Student: How does a nanobody grip a surface where small hydrophobic side chains lie between lysines, with glycine-rich loop backbone alongside? That is the problem on large ribosomal subunit protein uL14 from Alphaproteobacteria.

The target is: MIQMQTRLNVADNTGAKNVMCIKVLGGAGRRFAVPGDVIVVSVKSALPKTKGAKVKKGAVHKALVVRSAKGLKRNDGSLIAFSENAAILLKADGEPLGTRIFGPVPKELRQGYMKVVSLAPEVY

The starting nanobody, numbered sequentially along its chain, is: EVQLVESGGGLVQAGGSLRLSCVASGITLFDDVMAWYRQPPGNERDWVATIYGEMTFYADSVKGRFTVSRDNAKNTLYLQMNSLEPEDTATYYCWDLDRDIWGQGTLVTVSS

The predicted pose of the binder on its target:
């Protein structure tokens, strides 16, 4: 369950390593995000610019939640849970900021985020 | 129609101060994440500061010198810039992250 002040690992190649959720988008009063939701994050750690980072520590970005430690129970009785909370950074237009996605993403992202699914190494 | 209009830029000597304003029309800024960016001559836009509610965030290069604030009654975002240096020379833009709307920019030139 992702909410304000939740820390997330970054699952793309932007150079950001860890982010903190500062706002859950999608309507007034919304407090919790799940994989497939867009949040606003501040970058808490990142690679130095000299190592190719596309982002700076402290900068604020939209991000797509791609993994949650809480997991999701599906209609077939399976449970899809991850060992981490993870997000990828987005450009202002909603497209991925990075060019690669690390680790699996849930198939539910096919609704609205097919490019993200196409860039992921595995879809569960 | 929604617009953001920056003002307050100009020429200032190093060590000086300047206050930028960003007035919004067609929207209220109350619940939006707002930011200042700057574009130095010949370079990409670079993040400066962000405000959401009572939370503020600053680039390391401006911490302690710049202050972002808002006046919801005037629907205006501010950037107070103190102890200005020549490397602060840039066009400064305000940005509404929620709506993805940029202002036209205001030029700040800091002479040595």
């Amino acid at each position: 369950m992702i909410q304000m002040q939740t820390r997330l690992n970054v699952a793309d190649n932007t150079g950001a390593k860890n982010v903190m959720c500062i706002k859950v988008l999608g309507g007034a009063g919304r407090r919790f995000a799940v994989p497939g939701d867009v949040i606003v994050v501040s970058v808490k750690s990142a690679l130095p610019k000299t190592k190719g980072a596309k982002v700076k520590k402290g900068a604020v970005h939209k991000a797509l939640v791609v993994r949650s430690a809480k997991g999701l129970k599906r209609n077939d009785g399976s449970l899809i849970a991850f060992s981490e909370n993870a997000a990828i950074l987005l450009k202002a237009d909603g497209e991925p900021l990075g060019t690669r996605i690390f680790g699996p993403v849930p198939k539910e992202l096919r609704q609205g985020y097919m490019k993200v699914v196409s860039l992921a190494p595995e879809v569960y | 129609e929604v617009q953001l209009v920056e003002s307050g830029g100009g020429l200032v000597q190093a060590g000086g101060s300047l206050r930028l304003s960003c007035v919004a029309s067609g929207i209220t800024l109350f619940d939006d994440v707002m930011a200042w960016y700057r574009q130095p001559p010949g370079n990409e836009r670079d993040w400066v500061a962000t405000i959401y509610g009572e939370m503020t965030f600053y680039a390391d290069s401006v911490k302690g010198r710049f202050t972002v604030s808002r006046d919801n009654a005037k629907n205006t975002l501010y950037l107070q810039m103190n102890s200005l240096e020549p490397e602060d020379t840039a066009t400064y833009y305000c940005w509404d992250l929620d709506r993805d709307i940029w202002g036209q920019g205001t030029l700040v030139t800091v002479s040595s």

Tutor: Every structure and binding effect here is predicted, and none is measured. At the start, the binder's CDR2 residues Thr50, Tyr52 and Phe57 cover a strand surface that includes target Ile22 and Val60. Binder Asp31 and Asp98 form salt bridges with target Lys23, and framework Asp46 forms one with target Lys56. Each step is compared with the working design, the best so far.

Student: What does V33P/F57W do?

Tutor: Computed binding goes down sharply. Val33 in CDR1 rested on target Val40, and Phe57 on target Ile22, Ser42 and Val60. The variant has no reliable pose, so its contacts cannot tell us which substitution is responsible.

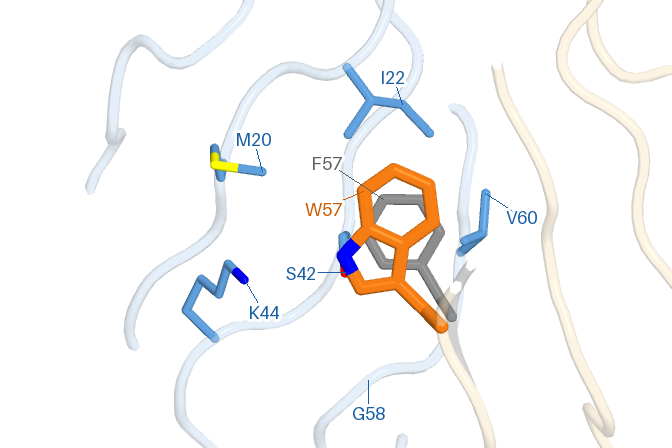
F57W near target Ile22, Ser42 and Val60, with the old side chain gray, the new one orange and target residues blue. Each close-up shows one of several predicted models, with close polar atoms joined by dashes; only those that persist from model to model count as bonds in the text.

Student: And V33P/D100N?

Tutor: It is far inferior by the score, again with no dependable pose. Asp100 in CDR3 lay against target Ala92. Proline, common to both pairs, restricts the backbone and may suit this version of CDR1 poorly.

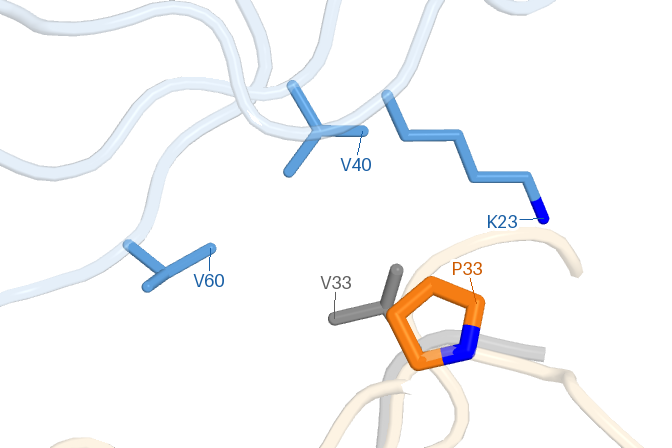
V33P laid onto the earlier pose, near target Lys23, Val40 and Val60.

Student: What about F57W/D100N?

Tutor: Computed binding goes up, and this becomes the working design. Trp57 covers the same target residues with a larger ring system. Asn100 stays against target Ala92 and adds a hydrogen bond to its backbone, plausibly because an amide can donate where a carboxylate cannot. Binder Met55 also reaches target Met4. Either substitution could supply the gain, and their success together points to proline in the earlier losses.

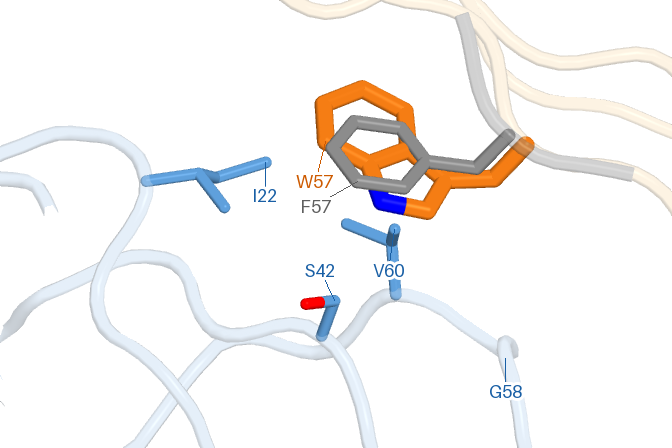
F57W beside target Ile22, Ser42 and Val60.

Student: How does T50V/D98E fare?

Tutor: The pair is inferior by the score. Val50 touches target Val60 as threonine did. Glu98 in CDR3 keeps the salt bridge to target Lys23 and adds contacts with Leu25 and Lys62. But binder Trp57 loses target Ser42 and Val60, and Asn100 loses its hydrogen bond, so local gains may be outweighed elsewhere.

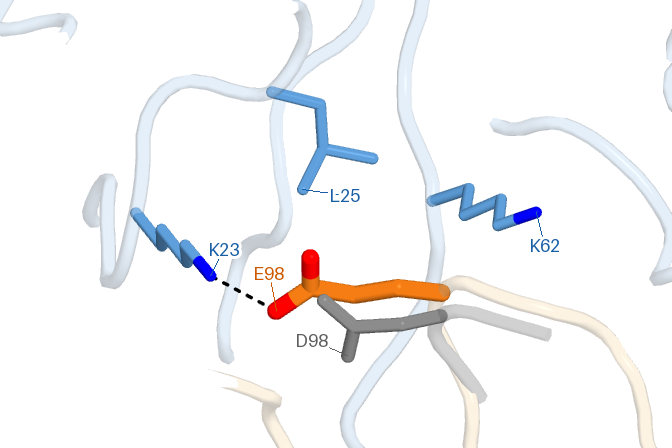
D98E with target Lys23, Leu25 and Lys62.

Student: Suppose we take D32G/T50V?

Tutor: Computed binding drops steeply, with no trustworthy pose. Asp32 only grazed target Lys23, but glycine might loosen CDR1. Valine also removes the hydroxyl of Thr50, next to target Val60. Neither effect is isolated.

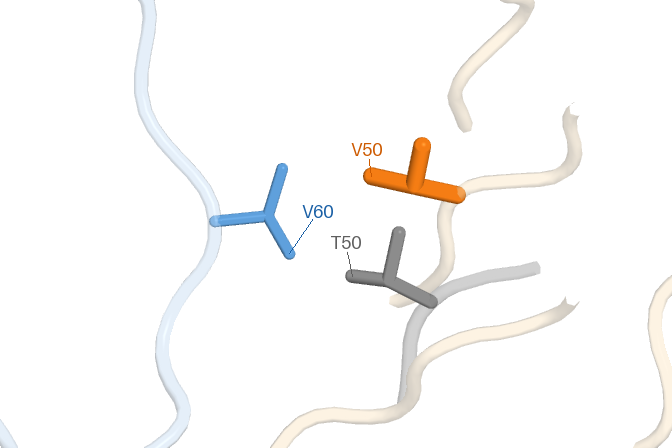
T50V beside target Val60.

Student: What happens with L97M?

Tutor: It is superior by the score and is carried forward. Leu97 in CDR3 lay against target Val40 and Lys62. Met97 lies against Val60 and Lys62, and makes a backbone hydrogen bond to that lysine. Its flexible, unbranched chain may let the loop settle better. Binder Trp47 gains target Val60 and Trp95 gains target Lys62, although the Asp46 salt bridge and Tyr52's contact with target Ile22 disappear.

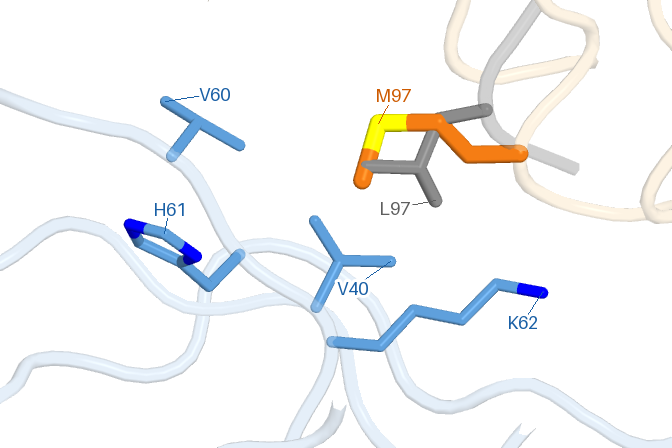
L97M among target Val40, Val60 and Lys62.

Student: And L29I?

Tutor: Computed binding is essentially unchanged, so Leu29 stays. Neither side chain at this CDR1 position makes lasting contact with the target.

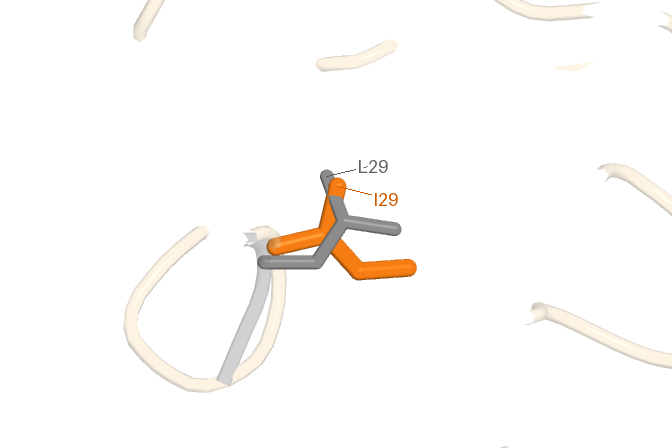
L29I, with no target residue close enough to draw.

Student: Where does D31E/V33P take us?

Tutor: Computed binding goes up, and both substitutions join the working design. Asp31 had a salt bridge and a backbone hydrogen bond with target Lys23, whereas Glu31 rests on target Ala28. Pro33 keeps valine's contact with target Lys23 and trades Val40 for Leu25. Binder Asp98 gives up its own salt bridge and hydrogen-bonds to the backbone of target Gly26 and Gly27, while Met97 leaves target Val60.

Glycines leave their backbone accessible, which probably suits a short carboxylate. Proline's effect evidently depends on context, though we cannot say whether Glu31 or the earlier substitutions make room for it.

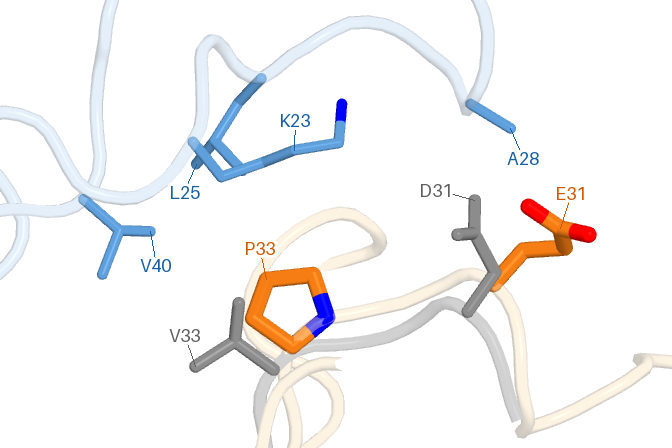
D31E/V33P with target Lys23, Leu25, Ala28 and Val40.

Student: What of P33R/M55L?

Tutor: By the score it is far inferior, and no convincing pose emerges. Arginine would put bulk and positive charge where Pro33 met target Lys23 and Leu25. Branched leucine might also fit target Met4 less well than Met55 did in CDR2.

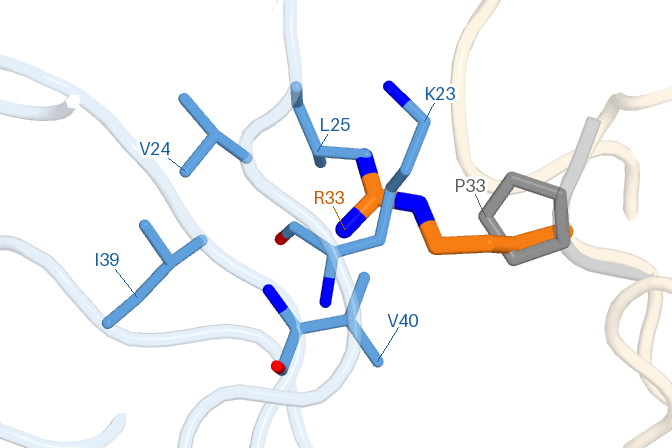
P33R laid onto the earlier pose, near target Lys23, Leu25 and Val40.

Student: How about W57T?

Tutor: Computed binding falls a long way, and the pose becomes uncertain. Trp57 spanned target Ile22 and Val60, and threonine is probably too small to cover that hydrophobic patch.

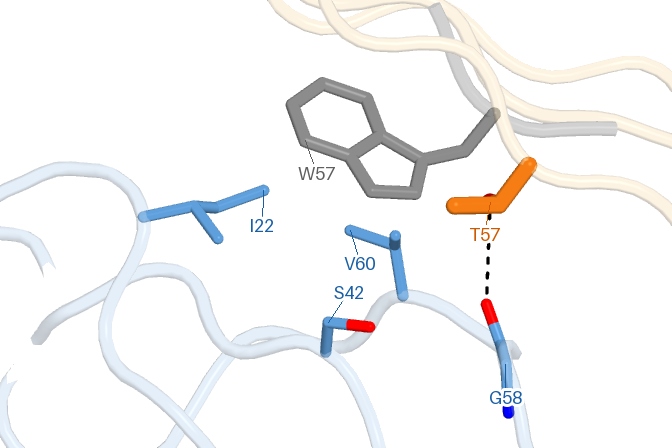
W57T near target Ile22 and Val60.

Student: What does Y52K/W95A give?

Tutor: A large fall in computed binding, without a reliable pose. Tyr52 lay on target Ile22 and Lys23, and Trp95 in CDR3 on target Lys62 and Ala92. Aromatic faces suit the hydrocarbon stems of lysines. This pair removes both rings and brings positive charge near Lys23, and any of that could hurt.

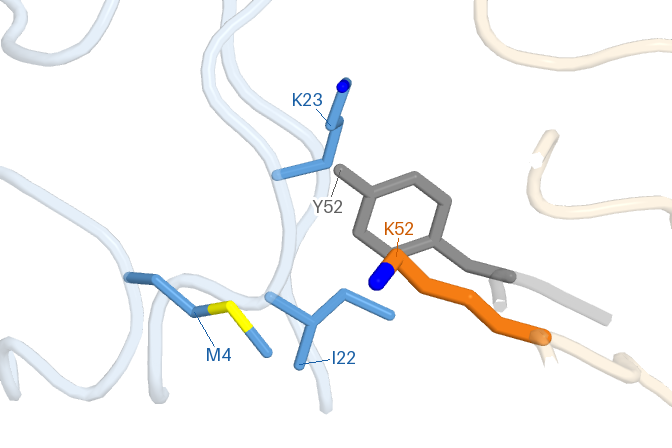
Y52K near target Met4, Ile22 and Lys23.

Student: And D98S?

Tutor: It is much inferior by the score. Asp98 touched target Leu25 and bonded to the backbone of Gly26 and Gly27, while Ser98 only brushes Leu25. Binder Glu31 also loses target Ala28. Serine is polar, but apparently lacks the reach or charge to hold this loop.

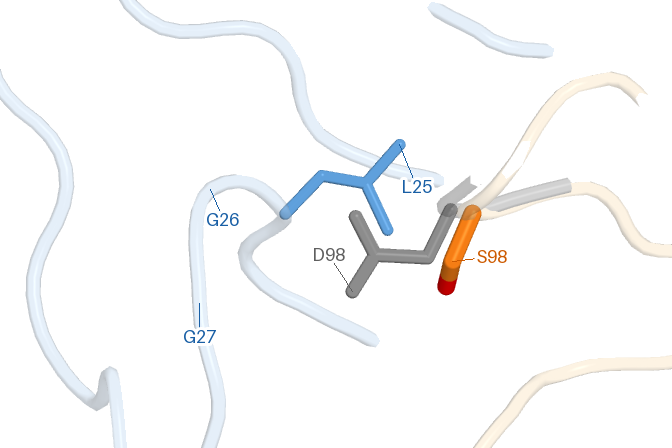
D98S beside target Leu25, Gly26 and Gly27.

Student: What if it is paired, as E31V/D98S?

Tutor: Computed binding again goes far down. Val31 leaves target Ala28 and scarcely meets Lys23, and Ser98 again lacks the loop hydrogen bonds. Since D98S alone causes a large loss, we learn little about valine.

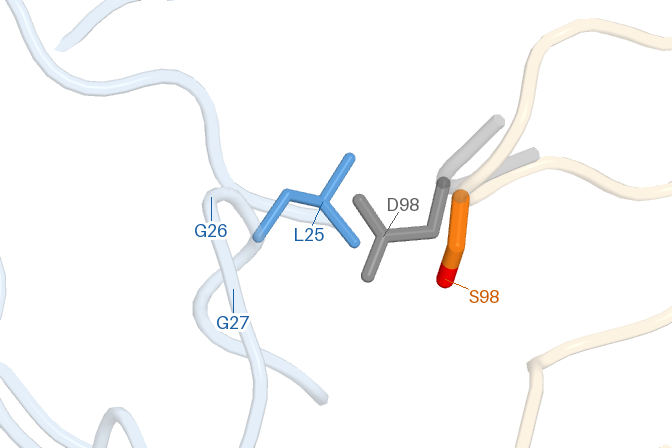
D98S with target Leu25, Gly26 and Gly27.

Student: How does M55F/W95F compare?

Tutor: It is about level by the score, so the working design stands. Phe55 meets target Met4 as methionine did, and Phe95 keeps target Ala92 but loses Lys62. Binder Met97 also loses that lysine, while Asn100 gains a hydrogen bond to it. These changes may roughly cancel.

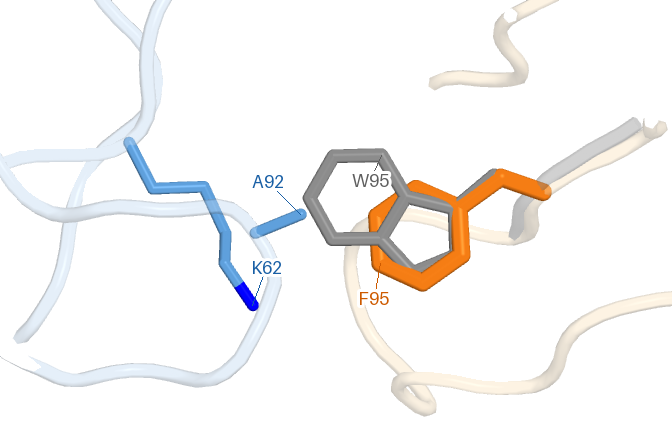
W95F near target Lys62 and Ala92.

Student: What about T50Y/D98R?

Tutor: Computed binding goes down heavily, leaving no credible pose. Tyrosine may crowd the spot where Thr50 met target Val60. Arginine replaces the carboxylate that held target Gly26 and Gly27 with a long cation, close to the target's lysines.

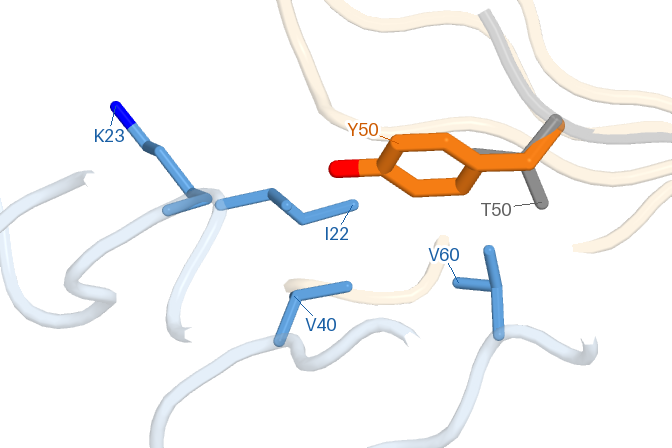
T50Y near target Ile22, Lys23, Val40 and Val60.

Student: And D98L/N100G?

Tutor: The variant is far inferior by the score and cannot be placed with confidence. Leucine's side chain cannot make Asp98's hydrogen bonds to the target loop. Asn100 only skimmed target Lys62 and Ala92, which makes position 98 the likelier cause, though glycine could also loosen CDR3.

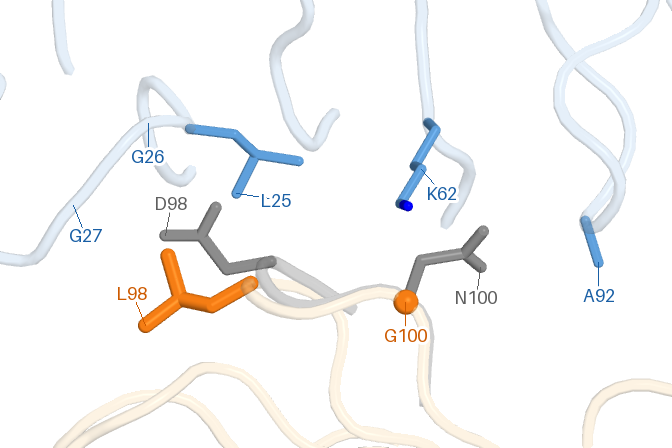
D98L/N100G laid onto the earlier pose, near target Leu25, Gly26, Gly27, Lys62 and Ala92.

Student: What comes of W57H/W95Y?

Tutor: Computed binding goes down greatly. His57 still touches target Ile22 and Val60. Tyr95 replaces tryptophan's packing with hydrogen bonds to target Lys62 and the backbone of Ala92, and binder Glu31 loses target Ala28. The contacts do not fully explain so large a loss, but smaller, more polar rings may bury less hydrophobic surface.

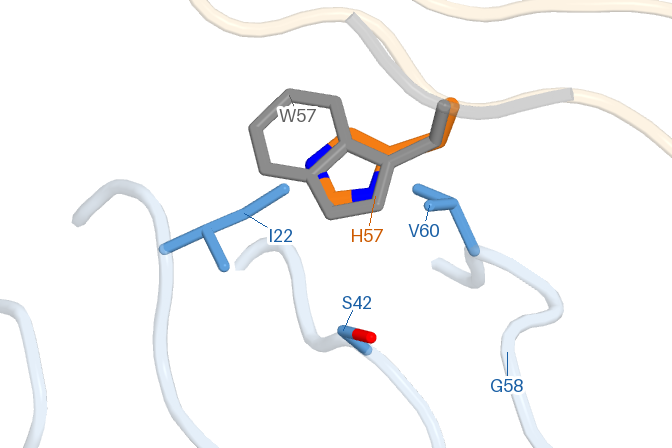
W57H beside target Ile22 and Val60.

Student: Which design is best overall?

Tutor: The one carrying D31E/V33P/F57W/L97M/D100N. It is far superior to the start by the score, and its interface is confidently predicted.

Its sequence is: EVQLVESGGGLVQAGGSLRLSCVASGITLFEDPMAWYRQPPGNERDWVATIYGEMTWYADSVKGRFTVSRDNAKNTLYLQMNSLEPEDTATYYCWDMDRNIWGQGTLVTVSS

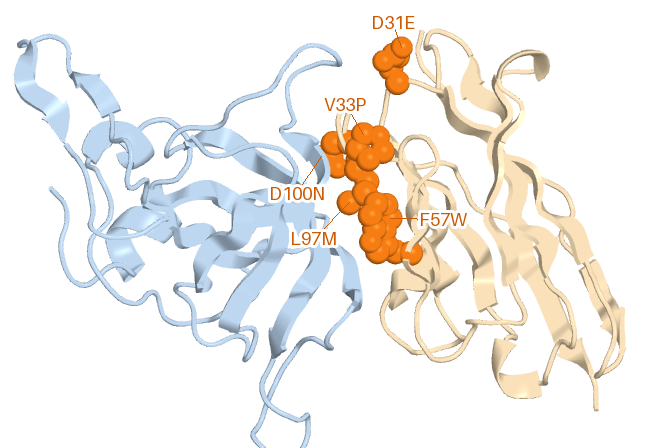
The whole final complex, with the target pale blue, the binder pale orange and side chains that differ from the start as orange spheres.

Student: So what does this target want from a binder?

Tutor: The predictions favor hydrophobic cover over the strands and hydrogen bonds to the neighboring loop. Target Ile22 and Val60 suit a large aromatic such as Trp57, supported by binder Tyr52, Trp47 and the small Thr50. Target Lys62 suits flexible Met97, which also meets target Val40 in the final design, with Trp95 alongside. Methionine at 55 covers target Met4, and phenylalanines at 55 and 95 are tolerated together.

The backbone of target Gly26 and Gly27 favors the short carboxylate of Asp98. Glu31 and Pro33 are favored as a pair in this setting, against target Ala28, Lys23 and Leu25.

The predictions argue against shrinking position 57 or losing the carboxylate at 98. Less certainly, since those substitutions come in pairs, they discourage positive charges near target Lys23, replacing Thr50, and introducing Pro33 without its context. The lysines may invite salt bridges, but the best predicted design gives up its original ones and packs against Lys23 and Lys62 instead.